# Tuning a nanobody against a DUF86 protein

How do you bind a helical surface where greasy side chains sit among charged ones? Covering leucine and valine is usually favorable, but covering a neighboring glutamate or lysine strips away water that the binder must replace with a polar partner. That is the problem at this site on a DUF86 domain-containing protein from Candidatus Pacearchaeota.

Target sequence: MYDIERIGKIVSDIERYLKEIEGYNINFTKDLEDSKNYHASSMIVFAIFNRIIDLGGEIISAERLGAPNAYQDIMPLLAKAGLMNKSEAEDLNKLVIKRNILAHFYEDIDEKELFSILKELVLVKKFVEKIKKRISKNREI

Starting nanobody (VHH): QVQLQESGGGLVQPGGSLRLSCAASGSDFMLGLMGWYRQPPGKQREWVATIIVSGSINYADSVKGRFAISRDNAKNTVYLQMNDLKPEDTAVYYCNAETLASESWGQGTQVTVSS

Modelled complex:
């Protein structure tokens, strides 16, 4: 059974974070040479990745899809359940893995890699849309 | 605002090949997801293939093994290599690009597979 209130909060947070990063108007890698842009973007991306892990976990728990041993197990379990195809899950899983790189305080991610991550945030938007559609479909029963 | 320009369509015989190109221009944030759709005569637009900036690819079952999508991130250009073309591949082919903020479509390029 879906925890609609918790899922709704997580989705709302993700959508707010995506809108915030859109509002930074980062259009080129050089825009990340500005320290404020770099750190704000890095922090928002880290928050987004934690929230998609949380969202995937809520679906796995509600649909009893298994017990992930690590964050990188989440997207494959959702793909096995038919939420997305294997390639889509692999793409999202690469983003989840990059969450661990962002957590390392000894090495900053370079501006080119951070910009590449920003380009891929459309995949998070698509993931949230798939989750919403799946919950809506399953609640009809 | 991203603008998309398709090229490479034309008339080809069954079993032939064509390579479509789609060049993106503008100052938008990024083209994280690009792809191809097609609209056969008298039918609705249907998905063909997508590719993300990191290179991951998806195809519709009807074209898998015959079509190959690729991209050049430095040029913001996506390509569709179409091999072993069949009459049912006849359609207007549209390039699509999606960002966080927007979705953009090209004007289309006609591909006709006929004897």

Numbering runs sequentially along each chain, not by an antibody scheme. All structures and binding changes here are computed predictions, not measurements. Each variant mutates the best nanobody so far, called the template, and is compared with it.

## The CDR loops and their polar partners

The first variant is S54Y in CDR2, where the serine hydrogen-bonds to the target's Glu120. Computed binding goes down, and the model cannot settle on a pose. Tyrosine keeps a hydroxyl but holds it much farther from the backbone, probably too far for the same bond.

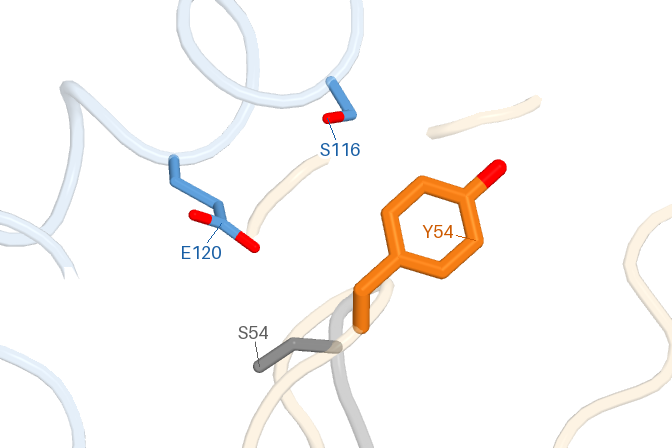
S54Y beside target Ser116 and Glu120, with the old side chain gray, the new one orange and target residues blue. Throughout, dashed lines are the polar contacts of just the one model drawn; the description keeps to bonds found in a majority of the models.

Next come S27D, L33E and N58D. In CDR1, Ser27 has no consistent partner and Leu33 grazes target Val122, while Asn58 in CDR2 hydrogen-bonds to target Asn85. The result is a poorer predicted binder with no reliable pose. Asp58 cannot donate a side-chain hydrogen bond and would bring negative charge near target Glu88, though any of the three could be responsible.

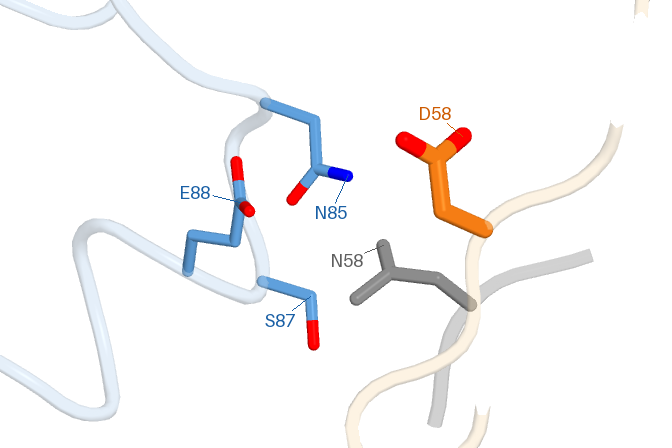
N58D with target Asn85, Ser87 and Glu88.

M30G, E98N and A101S span CDR1 and CDR3. Met30 rests against target Lys119, Glu98 touches target Val122 and forms salt bridges with Lys125 and Lys126, and Ala101 sits against target Glu22. Together they are predicted to diminish binding, leaving the pose uncertain. Losing both a packing side chain and a charge is a plausible cause.

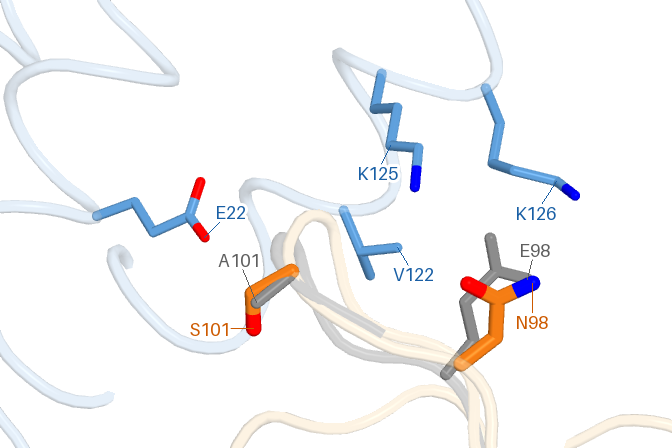
E98N and A101S laid onto the template's pose, with target Glu22, Val122, Lys125 and Lys126.

F29H, M30W and I52H put new rings at three packing positions. Phe29 lies on target Ile26 and makes a backbone hydrogen bond to Asn27, Met30 meets target Lys119, and Ile52 covers target Asp91 and Leu123. Computed binding falls, and no dependable complex emerges. Histidine may be too polar for these spots, or tryptophan too bulky.

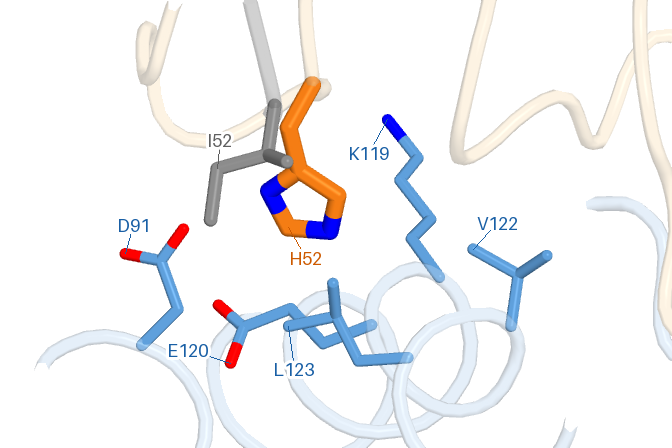
I52H among target Asp91, Lys119, Glu120, Val122 and Leu123.

I52P, S54R and L100R alter Ile52's packing, Ser54's bond to target Glu120, and Leu100's seat on target Leu18 and Leu121. This is a poorer predicted binder, again without a clear pose. Arginine would put a charge into a hydrophobic patch at position 100, and proline could distort CDR2.

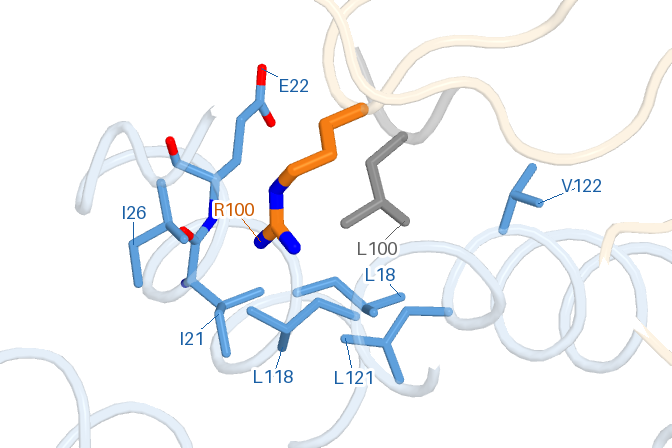
L100R laid onto the template's pose, with target Leu18, Ile21, Glu22, Ile26, Leu118, Leu121 and Val122.

M30R, S54K and S56R add three positive charges. The original residues contact target Lys119, Glu120 and Asp91, respectively, both serines through hydrogen bonds. Predicted binding goes down and the placement becomes unreliable. Opposite charges look attractive on paper, but long side chains may overshoot acids that a serine already reaches, and Arg30 would face a lysine.

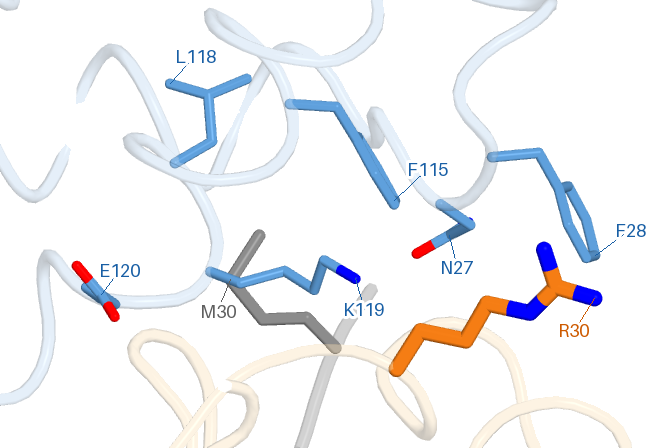
M30R with target Asn27, Phe28, Phe115, Leu118, Lys119 and Glu120.

I57L, L100P and A101V are all nonpolar swaps. Ile57 only brushes target Ser87, while Leu100 and Ala101 cover target Leu18, Leu121 and Glu22. The set is predicted to diminish binding and yields no trustworthy pose. Proline is a reasonable suspect, since it shortens leucine's reach and constrains CDR3.

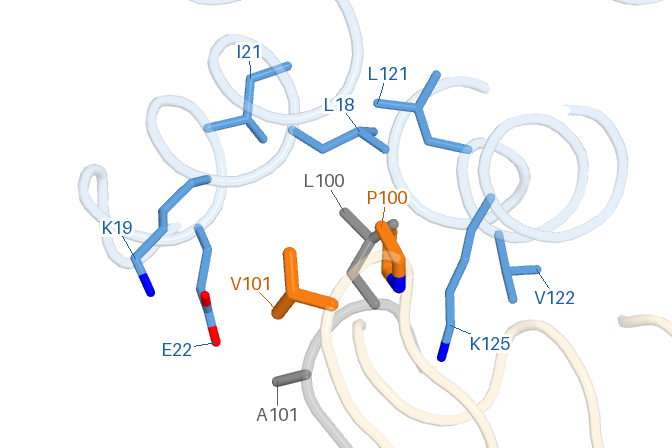
L100P and A101V with target Leu18, Lys19, Ile21, Glu22, Leu121, Val122 and Lys125.

S27Y, M30D and N58Q change a serine with no regular contact, the methionine on target Lys119 and the asparagine bonded to target Asn85. Computed binding drops, with the pose unresolved. Aspartate might pair with the lysine but gives up methionine's nonpolar surface, and glutamine's extra carbon may misplace its amide.

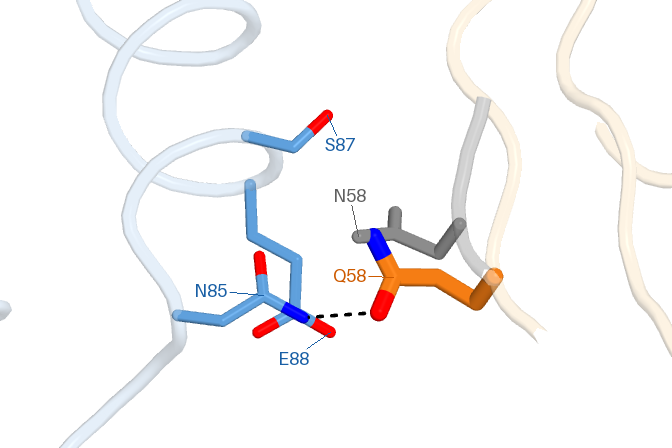
N58Q near target Asn85, Ser87 and Glu88.

## CDR2 and its surroundings

F29Q, V53S and I57T make three hydrophobic positions polar. Phe29 contacts target Ile26 and Asn27, Val53 lies against target Lys119 and Glu120, and Ile57 skims target Ser87. Computed binding goes up sharply, and this becomes the template.

Ser53 now hydrogen-bonds to target Glu120, and Ser54 adds a backbone bond to the same residue. Thr57 makes a backbone hydrogen bond with target Ser87, while Gln29 keeps only a light touch on target Asn27. Giving the glutamate a hydroxyl in place of a greasy neighbor is an appealing explanation, but no mutation is isolated.

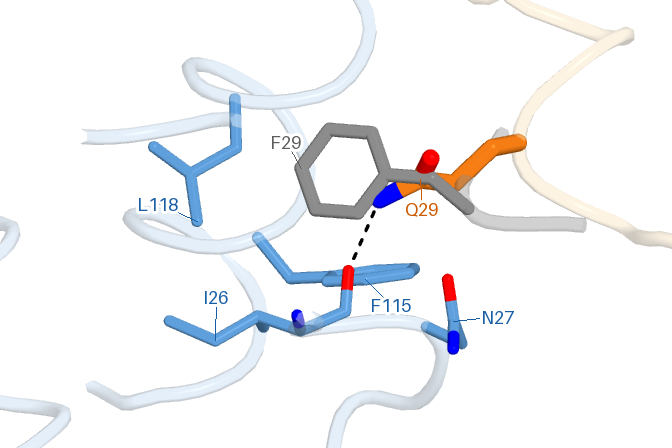
F29Q with target Ile26, Asn27, Phe115 and Leu118.

S53V and T57I restore the original residues at the positions now bonded to target Glu120 and Ser87, while E98D shortens the acid that contacts target Val122, Lys125 and Lys126. This is a much poorer predicted binder, with no well-defined pose. That fits a role for the new CDR2 bonds, although aspartate's shorter reach could also matter.

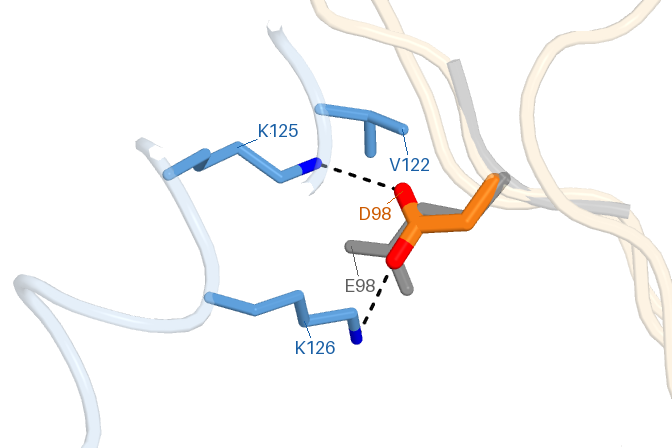
E98D beside target Val122, Lys125 and Lys126.

Now consider D28A, G32S and S54K. Asp28 lightly touches target Asn27 and Phe28, Gly32 grazes target Lys119 and Val122, and Ser54 bonds twice to target Glu120. Computed binding goes down.

Lys54 lies against the glutamate without a salt bridge or either hydrogen bond. Ser53 loses its bond too, and Ile52 comes off target Asp91 and Leu123. Ala28 has no steady partner, Ser32 just reaches target Val122, and Leu33 gains packing there. The longer lysine seems to unseat CDR2.

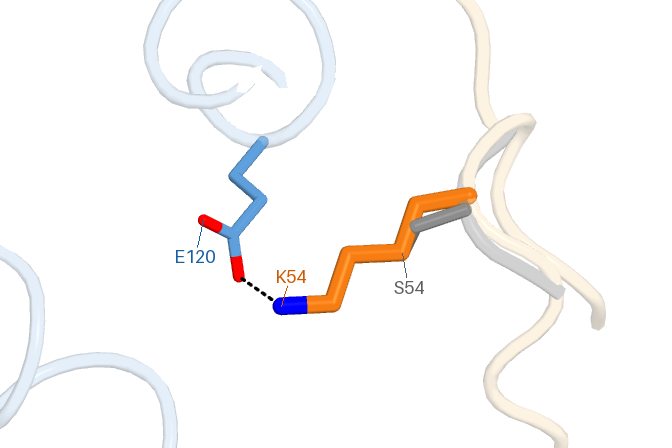
S54K and target Glu120, with the template laid onto the variant's pose.

S53A, S54Q and S56G replace all three serines that bond to target Glu120 and Asp91. They are predicted to diminish binding greatly. Gln54 keeps both hydrogen bonds to Glu120 and adds packing, but Ala53 and Gly56 hardly contact their acids. The two missing hydroxyls are the likelier cause, perhaps along with glycine's flexibility.

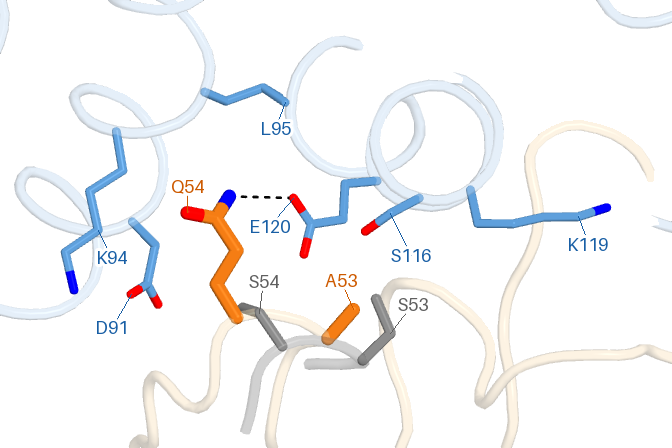
S54Q and S53A with target Asp91, Lys94, Leu95, Ser116, Lys119 and Glu120.

L31I is a single CDR1 mutation at a residue with no persistent target contact. It is predicted to boost binding and is carried into the template. Ile31 only grazes target Lys119, and Glu98 loses its packing on target Val122, so the contacts do not explain the gain. An effect on loop shape is possible.

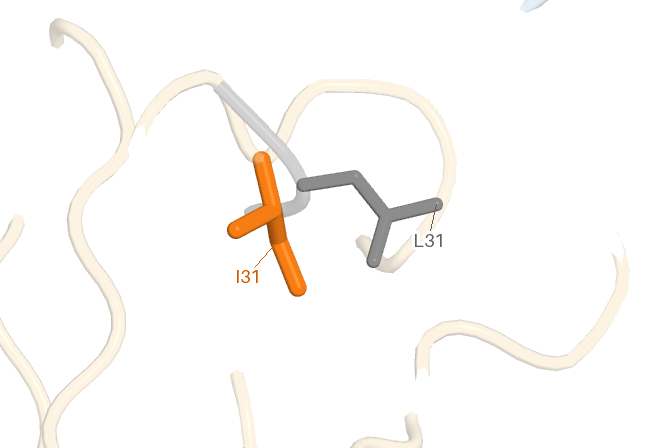
L31I, with no target residue close enough to be drawn.

S53T, S56I and N58Y enlarge the residues hydrogen-bonded to target Glu120, Asp91 and Asn85, respectively. Computed binding falls steeply, and the model finds no convincing pose. Isoleucine cannot replace a hydroxyl's bond, and the added bulk may crowd this face. Threonine keeps its hydroxyl, but cannot be judged separately here.

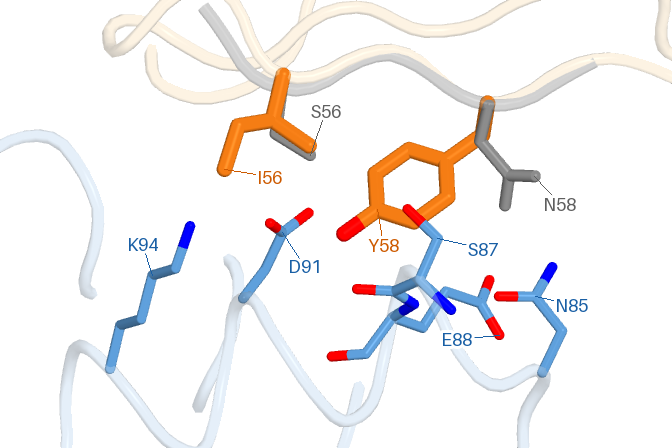
N58Y and S56I laid onto the template's pose, with target Asn85, Ser87, Glu88, Asp91 and Lys94.

## Around target Lys126 and Asn85

L33E, E98L and S102T trade an acid and a leucine between loops and alter a CDR3 serine with no steady partner. In this template, Leu33 lies against target Lys126 and Glu98 forms a salt bridge with it. Computed binding is essentially unchanged, so the template stays.

Glu33 takes over the salt bridge, Leu98 covers target Val122, and Met30 gains contact with target Ile26. Thr102 remains without a partner. Apparently the lysine can be served from either loop.

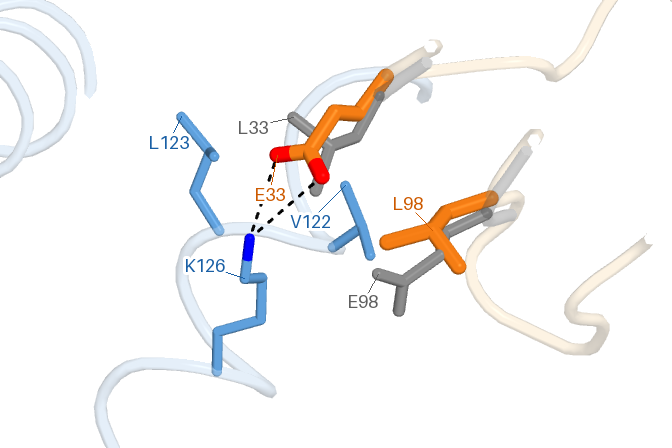
L33E and E98L with target Val122, Leu123 and Lys126.

S54N, N58R and A101N affect the double bond to target Glu120, the bond to target Asn85 and a faint contact with target Glu22. The variant is a far poorer predicted binder whose pose is undetermined. All three side chains grow, which may upset closely spaced contacts, but the blame cannot be divided.

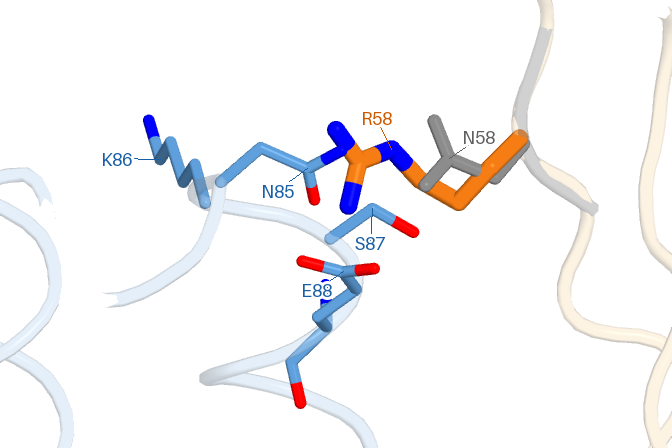
N58R laid onto the template's pose, with target Asn85, Lys86, Ser87 and Glu88.

L33E and E98L return, this time with D28T. Leu33 and Glu98 both start out on target Lys126, and Asp28 has no stable contact in this template. Computed binding goes up, and all three mutations are kept.

Again Glu33 pairs with target Lys126 and Leu98 covers target Val122, matching charge to charge and grease to grease. Thr28 makes no lasting contact. Since the same swap was neutral alongside S102T, the difference presumably involves position 28 or 102, for reasons the contacts do not reveal.

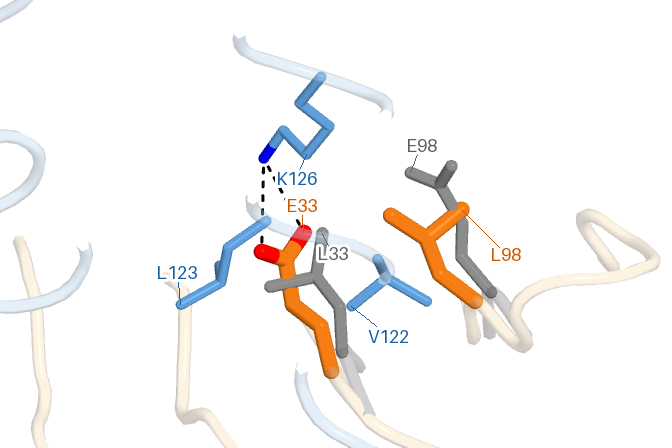
L33E and E98L facing target Val122, Leu123 and Lys126.

## What this target wants

The best design overall carries D28T, F29Q, L31I, L33E, V53S, I57T and E98L. It is a far better predicted binder than the start, with a confidently modelled interface.

Final sequence: QVQLQESGGGLVQPGGSLRLSCAASGSTQMIGEMGWYRQPPGKQREWVATIISSGSTNYADSVKGRFAISRDNAKNTVYLQMNDLKPEDTAVYYCNALTLASESWGQGTQVTVSS

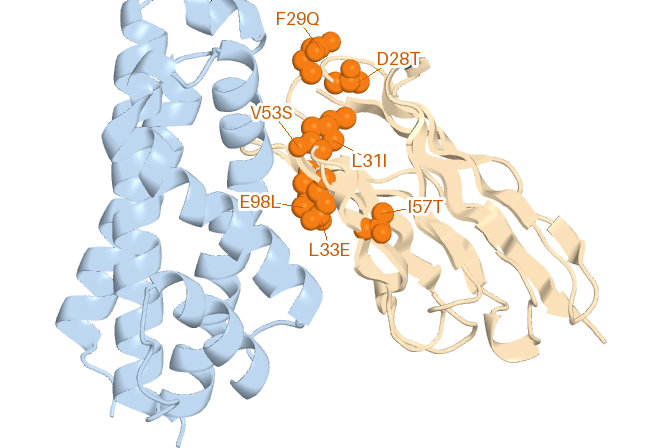
The final complex, with the target pale blue, the nanobody pale orange and side chains that differ from the start as orange spheres.

The predictions favor small hydrogen-bond donors in CDR2: Ser53 and Ser54 for target Glu120, Ser56 for target Asp91, and Asn58 for target Asn85.

Around them, they favor nonpolar packing. Ile52 covers target Asp91 and Leu123, Met30 meets target Asn27, Phe115 and Lys119, and Leu98 covers target Val122. Leu100 sits on target Leu18, Ile21, Glu22 and Leu121, with a backbone hydrogen bond to Lys125. Target Lys126 suits an acidic partner, here Glu33. At the edge, polar Gln29 rests on target Phe28, and isoleucine is preferred to leucine at binder position 31.

The predictions argue against long or bulky replacements for the CDR2 serines, even positively charged ones, and against stripping their hydroxyls or putting charge or proline at binder position 100. Most of that evidence comes from combined mutations, so it supports the overall pattern more firmly than any single substitution.